# A nanobody against glutamate racemase

Target, glutamate racemase: MDNRPIGLLDSGVGGLTVARELLRQLPNEEIVYIGDTRRAPYGPRSREQIIAFTWDMVNFLLSKNVKMIVMACNTATAMALEIVKEELDIPVIGVILPGASSAIQKTKTNKIGVIATQASIRSDEYHKTIARKSSAIEVLSLACPKFVSIVESNEMESEIAKRVVSESLAPLVGKIDTLILGCTHYPLLRPLIQETMGKEVRLIDSGAEAVRDISVLLNYFEINAHERKEFQHCFYTTAGVNSFREIAEKWLNIGHLHIEHAEIENFNKEK

Starting nanobody, numbered sequentially along the chain: QVQLQESGGGLVQPGGSLRLSCAASGTLDNLFYAGWYRQAPGKERELVASITRKGTTNYAESVEGRFTISRDNVKNTLYLQMNSLKPEDTAMYYCRDLRRNSWGQGTQVTVSS

Here is the predicted structure of the unmutated complex.
């Protein structure tokens, strides 16, 4: 039993969808969340930038004495997971393998789509992960760079959002039976994605699948939290606290979250 | 605590080579996941190359094939071999232990005719 928090990292606010699932599925677990909102978005960033930024967040979470690190960001998982796992003595889990494994189990036609950021698609990590587990599955990958901005501008119900989602997903329509939502923002567009893809296409939320794997790992290592009367989740952002609070309290449907600004870019030549 | 000291910078002609060294010292002088960053005037500091304790490497696209990172775990020293240098490689180069979040003071590399 271990009451130390689980650390969640994300490039911005999208990882809150993973935090929401963790709070729902594992109510005894305390979380510490860091969103690198000042340097978001990560999708257009280079591999070396994403690795460096991810290490800044990892070091921040380690300073909070976490028992496990969850890369709640598909892009950070694709680029940095294996490097970080190799260097740490605590469990580190990402969102790609859980999403891929669920899609493999659920496809009936062996035709899986993956939508993600440009960086995540360039890494090819979803395709590689699926191919290692099954050679029979056809994977169609598609970068959807406009989806993050729609979600973060809170325009998910606009006519522009409906058109952008429909146009972006057109290459996949009629070609797959299972679609991996390979970015943590994308579950918030689920109604539009489902409408475009049709009711017969199963949508896989990679973040929700990751939380199921977190539960298994907590049991395996015997580091589950005790049932407790009270503890406090802590959320950190590298940009403005007020804008982060507005999004976080809305998406989590929780008032009065403990939210702080964090400086995680480590300087040299100065203090 | 670890202290990092870079050396090996200097002035070189285009197409030339330099080898940077970063020596770790102090009470905890083992290097963990370590790398080289650079910062050109007016630009953000960028990760150029990194290496794990087991020797797994990663390179920025702009230097891949020209730069080679390596380490000596006995001497606790990190190296960057820079070949086929270009004027755009001109920058201050910094050593970092990313696990410990420790930085060196930097060494200047200038590629100029």
């Amino acid at each position: 039993m271990d009451n130390r928090p689980i650390g969640l990292l994300d490039s911005g606010v999208g990882g809150l969808t993973v935090a929401r699932e963790l709070l729902r599925q594992l109510p005894n677990e305390e979380i510490v969340y860091i969103g690198d909102t000042r340097r978001a978005p990560y999708g257009p960033r280079s591999r070396e930038q994403i690795i460096a930024f991810t290490w800044d967040m990892v070091n921040f979470l380690l300073s909070k004495n976490v028992k496990m690190i969850v890369m709640a960001c598909n892009t950070a998982t694709a680029m940095a997971l294996e490097i970080v796992k190799e260097e740490l003595d605590i469990p580190v889990i990402g969102v790609i393998l859980p999403g891929a494994s669920s899609a493999i189990q659920k496809t009936k036609t062996n035709k899986i789509g993956v939508i993600a950021t440009q960086a995540s698609i360039r890494s090819d990590e979803y395709h590689k992960t699926i191919a290692r587990k099954s050679s029979a599955i056809e994977v169609l990958s598609l970068a959807c760079p406009k989806f993050v901005s729609i979600v973060e501008s809170n325009e998910m119900e606009s006519e522009i959002a409906k058109r952008v989602v429909s146009e972006s997903l057109a290459p996949l329509v009629g070609k797959i039976d299972t679609l991996i939502l390979g970015c943590t923002h994308y579950p918030l567009l689920r109604p539009l994605i489902q409408e475009t893809m049709g009711k017969e296409v199963r949508l896989i939320d990679s973040g929700a699948e990751a939380v199921r794997d977190i539960s298994v790992l907590l049991n395996y290592f015997e580091i589950n939290a005790h049932e407790r009367k009270e503890f406090q989740h802590c959320f950190y952002t590298t940009a403005g606290v007020n804008s982060f609070r507005e999004i976080a309290e809305k998406w989590l449907n929780i008032g009065h979250l403990h939210i702080e600004h964090a400086e995680i870019e480590n300087f040299n030549k100065e203090k | 605590q670890v202290q990092l000291q870079e050396s090996g910078g200097g002035l070189v002609q285009p197409g030339g080579s330099l080898r940077l060294s970063c020596a770790a010292s102090g009470t905890l002088d083992n290097l963990f996941y370590a790398g080289w960053y650079r910062q050109a005037p007016g630009k953000e500091r960028e990760l150029v190359a990194s290496i794990t304790r087991k020797g797994t490497t990663n390179y920025a696209e702009s230097v891949e094939g020209r730069f080679t990172i390596s380490r000596d775990n006995v001497k606790n020293t990190l190296y960057l071999q820079m070949n086929s240098l270009k004027p755009e490689d001109t920058a201050m180069y910094y050593c970092r232990d990313l696990r410990r979040n420790s930085w060196g003071q930097g060494t200047q590399v200038t590629v100029s005719s």

All structures and binding outcomes here are computer predictions, not measurements.

## The loops facing target Trp55 and Glu87

Problem: Binder Phe32 grazes target Glu87, Tyr33 packs against target Ile51, Trp55, Ile83 and Glu87, and Arg96 forms a salt bridge with target Asp56. What does F32T/Y33N/R96Y do?

Solution: The modelled interaction gets weaker, and the candidate has no reliable pose. Losing both aromatic packing and a charge pair may be responsible, but the effects cannot be separated.

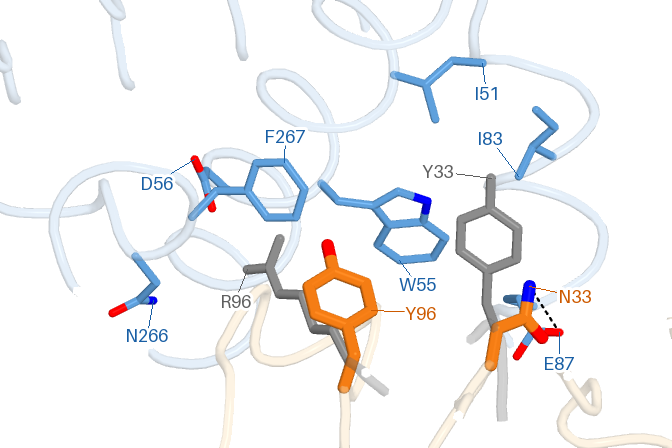
Y33N/R96Y near target Ile51, Trp55, Asp56 and Glu87, with old side chains gray, new ones orange and target residues blue. These views use one predicted model apiece and draw its polar contacts as dashes; the description keeps to bonds found in a majority of the models.

Problem: In CDR3, binder Leu98 rests against target Trp55, its backbone hydrogen-bonded to target Asn59. How does L98F fare?

Solution: It is predicted to strengthen binding greatly and becomes the incumbent. Phe98 keeps both contacts, and its flat ring probably fits the tryptophan better. Elsewhere, binder Arg45 no longer sits near the like-charged target Lys269, and Arg53 replaces Thr52 in bonding to target Glu86.

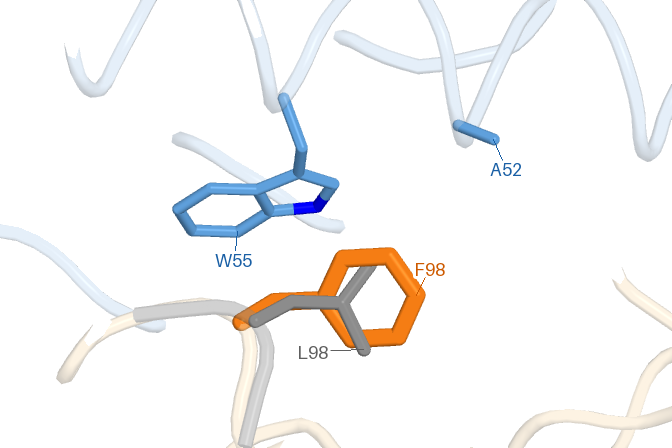
L98F beside target Ala52 and Trp55.

Problem: What if F98G removes the binder ring lying against target Trp55?

Solution: The modelled interaction gets much weaker. The backbone bond to target Asn59 survives, but the Trp55 packing goes, and binder Tyr33 loses target Ile51. The side chain appears to be an anchor, though glycine may also loosen the loop.

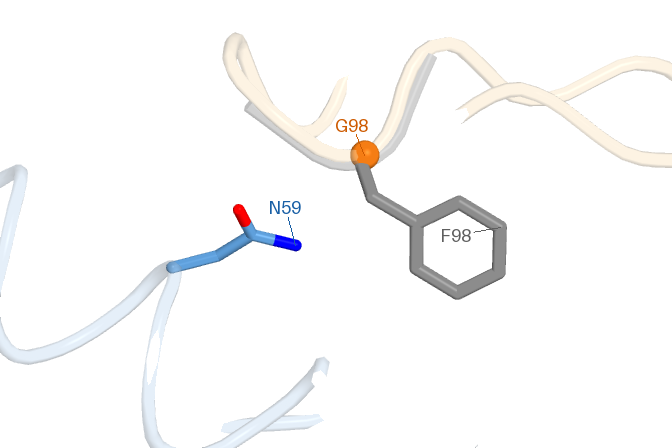
F98G near target Asn59, with the old binder laid onto the new pose.

## The polar contacts around target Asp56 and Glu86

Problem: Binder Arg96 pairs with target Asp56. What happens with R96Y alone?

Solution: Predicted binding weakens. Tyr96 packs against and hydrogen-bonds to target Asn266, but this apparently cannot replace the salt bridge. Binder contacts with target Ala52, Asn59 and Phe267 also slip.

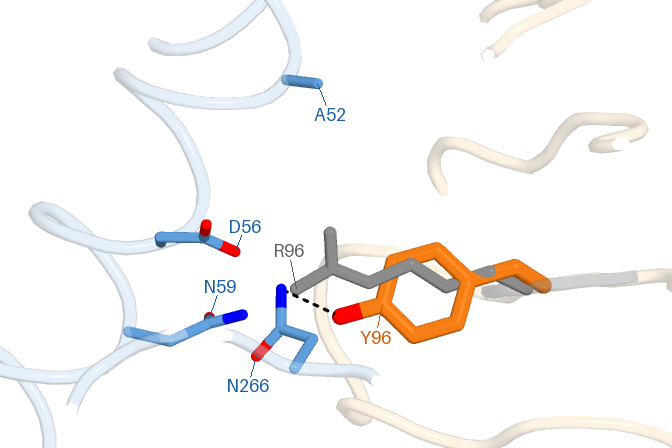
R96Y among target Ala52, Asp56, Asn59 and Asn266.

Problem: In CDR2, binder Lys54 lies against target Glu86. What follows from K54Y?

Solution: The modelled interaction gets weaker. Tyr54 finds no lasting partner, although binder Asn58 gains a hydrogen bond to target Glu48. A flexible, positive side chain probably suits this acidic edge better.

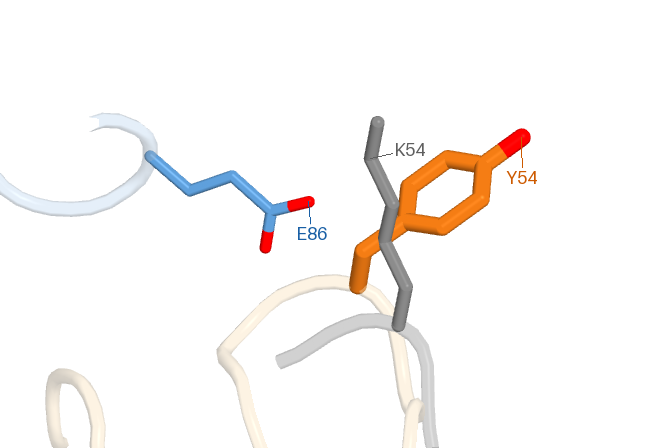
K54Y beside target Glu86.

Problem: Binder Arg53 bonds to target Glu86's backbone and pairs with Glu87. Binder Arg99 bonds to target Glu87's backbone and pairs with Asp89, while binder Asn101 touches target Asn59. What does R53P/R99I/N101Y do?

Solution: This candidate is predicted to weaken binding sharply, and its placement is uncertain. Proline and isoleucine cannot form the arginines' salt bridges, a plausible cost, though no mutation is isolated.

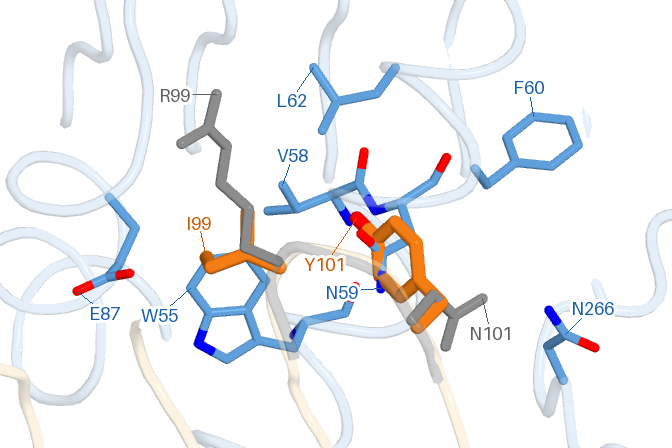
N101Y/R99I near target Trp55, Asn59, Glu87 and Asn266, with the variant laid onto the earlier design's pose.

## The hydrophobic patch and its rim

Problem: In CDR1, binder Tyr33 packs against target Ile51, Trp55, Ile83 and Glu87, and its backbone bonds to Glu87. What happens when Y33F removes its hydroxyl?

Solution: The modelled interaction gets stronger, making this the incumbent. Phe33 has the same contacts, so they do not explain the gain. Possibly the largely nonpolar patch prefers a ring with no hydroxyl to strip of water.

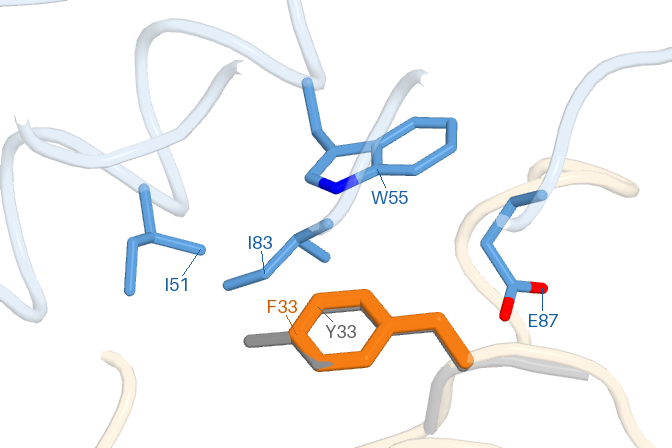
Y33F against target Ile51, Trp55, Ile83 and Glu87.

Problem: Binder Arg96 pairs with target Asp56, Arg99 engages target Glu87, Leu88 and Asp89, and Asn101 touches target Asn59. How does R96W/R99I/N101Y compare?

Solution: Predicted binding is far weaker, with no dependable pose. Two positive charges disappear opposite acidic residues while bulky rings arrive, and either change could contribute.

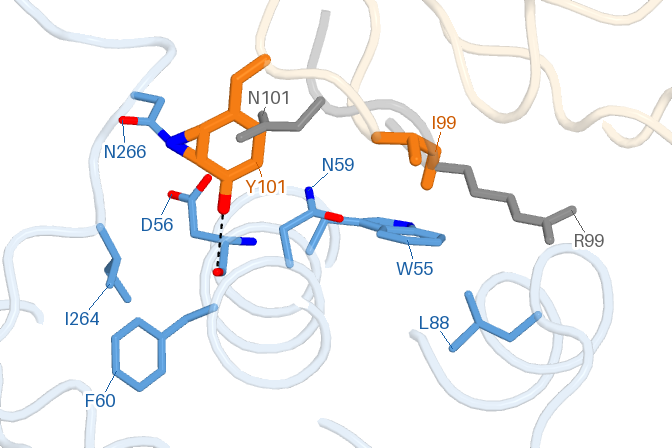
R99I/N101Y near target Trp55, Asp56, Asn59, Leu88 and Asn266.

Problem: Binder Phe32 and Lys54 only brush target Glu87 and Glu86, respectively, while Phe98 sits on target Trp55. What comes of F32L/K54P/F98W?

Solution: The modelled interaction gets much weaker, and the binder's position is unresolved. Proline might distort CDR2, or tryptophan might crowd its site; this candidate cannot distinguish them.

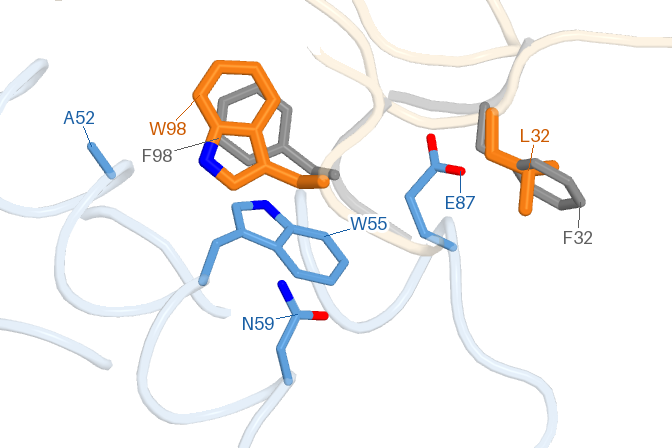
F98W/F32L near target Ala52, Trp55, Asn59 and Glu87.

## CDR3 along target Asn59 and Leu88

Problem: Binder Arg99 bonds to target Glu87's backbone, packs against Glu87 and Leu88, and pairs with Asp89. What does R99Y do?

Solution: It is predicted to weaken binding considerably. Tyr99 lies against target Leu62 and Leu88, giving up the hydrogen bond and salt bridge. Nonpolar packing seems a poor substitute for a long, positive hydrogen-bond donor here.

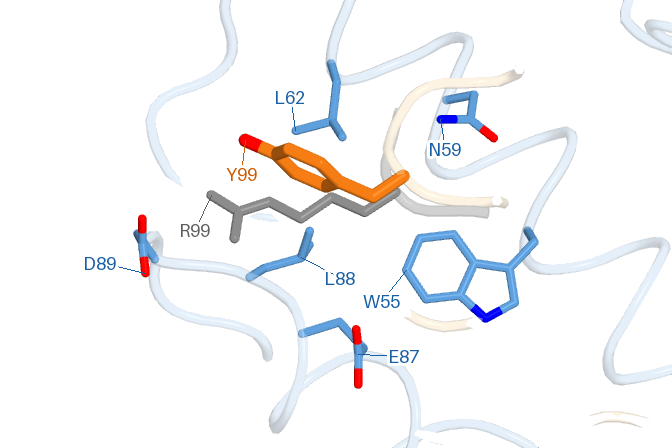
R99Y near target Leu62, Glu87, Leu88 and Asp89.

Problem: Binder Lys54 brushes target Glu86, Arg96 pairs with target Asp56, and Asn101 touches target Asn59. What is the effect of K54N/R96W/N101Y?

Solution: A much weaker modelled interaction results, without a trustworthy pose. Losing the Asp56 salt bridge may contribute, as it seemed to with R96Y, but the other mutations could matter too.

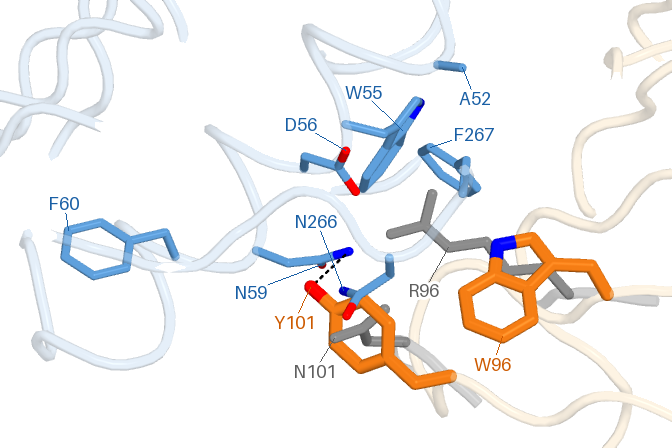
N101Y/R96W near target Asp56, Asn59, Asn266 and Phe267.

Problem: Binder Phe98 packs against target Trp55 and bonds through its backbone to Asn59. How does F98W fare alone?

Solution: Predicted binding weakens greatly, and no convincing pose emerges. The larger indole ring may fit poorly where a phenyl ring sits well.

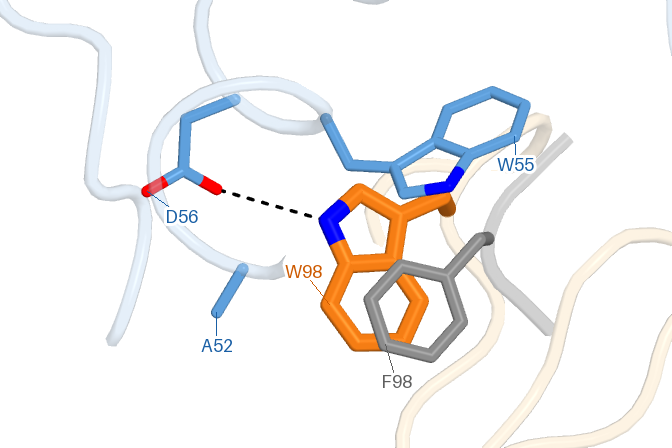
F98W beside target Ala52, Trp55 and Asp56.

Problem: Binder Asn101 rests on target Asn59. What does N101Y do alone?

Solution: The modelled interaction gets far weaker. Tyr101 packs against target Asn59 and Asn266 and bonds to Asn59's backbone, so its own contacts do not explain the drop. Its bulk may shift the binder, since binder Tyr37 loses target Ala52 and Arg99 stops packing against target Glu87.

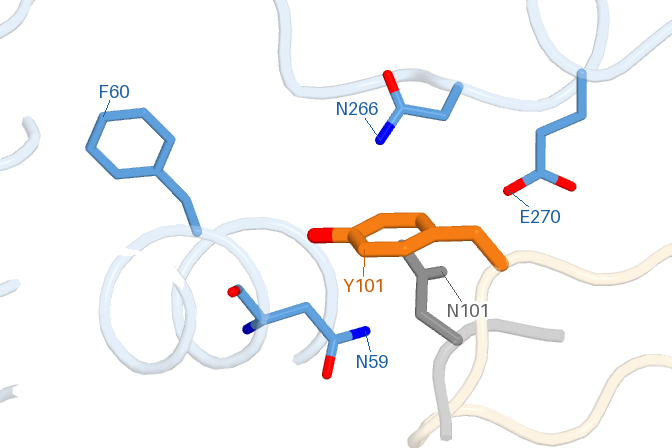
N101Y among target Asn59, Phe60, Asn266 and Glu270.

## The CDR1 and CDR3 residues around target Glu87

Problem: Binder Phe32 grazes target Glu87, Arg99 engages target Glu87, Leu88 and Asp89, and Arg100 has no consistent partner. What does F32H/R99K/R100L do?

Solution: The candidate is predicted to strengthen binding and becomes the incumbent. His32 still only skims target Glu87, and Leu100 makes no lasting contact. Lys99 keeps the bond to Glu87's backbone but loses the packing and the Asp89 salt bridge, suggesting that those are dispensable. Binder Tyr59 gains a backbone bond to target Glu48. No single mutation can be credited.

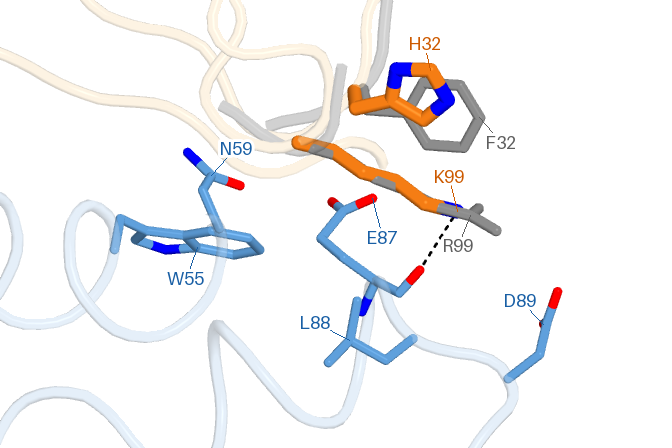
R99K/F32H near target Glu87, Leu88 and Asp89.

Problem: Binder Phe98 still contacts target Trp55 and Asn59. What does F98W do in this new background?

Solution: Again the modelled interaction gets much weaker. Trp98 keeps both contacts, but binder Lys99 loses its bond to target Glu87 and Asn101 leaves target Asn59. The larger ring may displace the loop, a cost that new framework bonds to target Glu265 apparently do not offset.

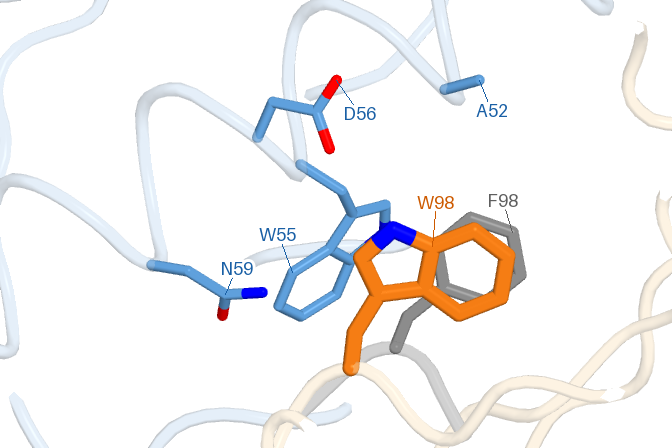
F98W near target Ala52, Trp55, Asp56 and Asn59.

Problem: Binder His32 makes only glancing contact with target Glu87. How does H32Y compare?

Solution: It is predicted to weaken binding. Tyr32 touches Glu87 just as lightly, so local contacts offer no explanation. Farther away, binder Tyr59 loses its bond to target Glu48, while Trp103 gains one to target Asn266's backbone.

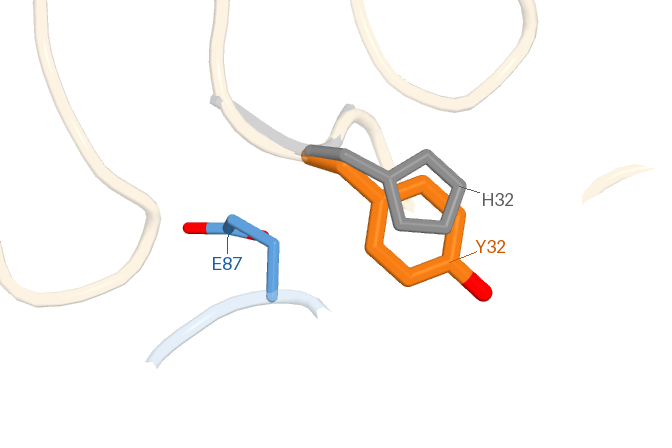
H32Y beside target Glu87.

## The whole interface

The best design carries F32H/Y33F/L98F/R99K/R100L. It is predicted to bind far more strongly than the starting nanobody, with a confidently modelled interface.

Final sequence: QVQLQESGGGLVQPGGSLRLSCAASGTLDNLHFAGWYRQAPGKERELVASITRKGTTNYAESVEGRFTISRDNVKNTLYLQMNSLKPEDTAMYYCRDFKLNSWGQGTQVTVSS

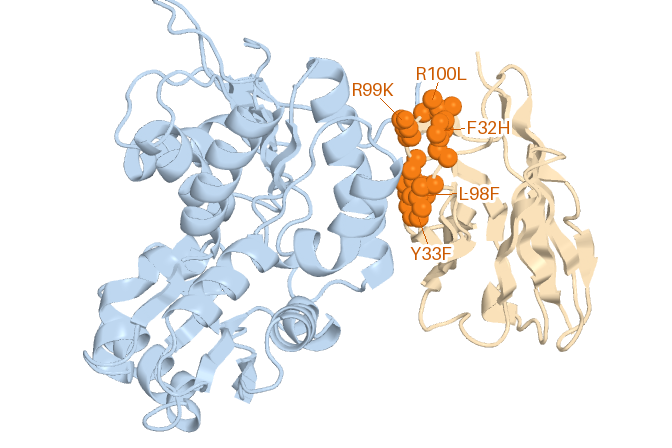
The final complex, with the target pale blue, the binder pale orange and side chains that differ from the start as orange spheres.

The predictions favor phenylalanine at binder positions 33 and 98, both against target Trp55, with Phe33 also covering target Ile51 and Ile83. Size seems critical at 98, where leucine, glycine and tryptophan all fare worse.

Around this core, they favor positive side chains: Arg96 opposite target Asp56, Lys54 beside target Glu86, and lysine or arginine at 99 bonding to target Glu87's backbone. Binder Arg53 pairs with Glu87, though it is never changed alone.

The remaining support is also untested by mutation. Binder Tyr37 and Leu47 cover target Ala52, Asn58 and Tyr59 bond to target Arg47 and Glu48, and Arg45, Tyr94 and Trp103 pack against target Phe267.

The predictions favor keeping the compact Asn101 against target Asn59 and avoiding tyrosine at binder positions 32, 54, 96, 99 and 101, even where its ring makes new contacts.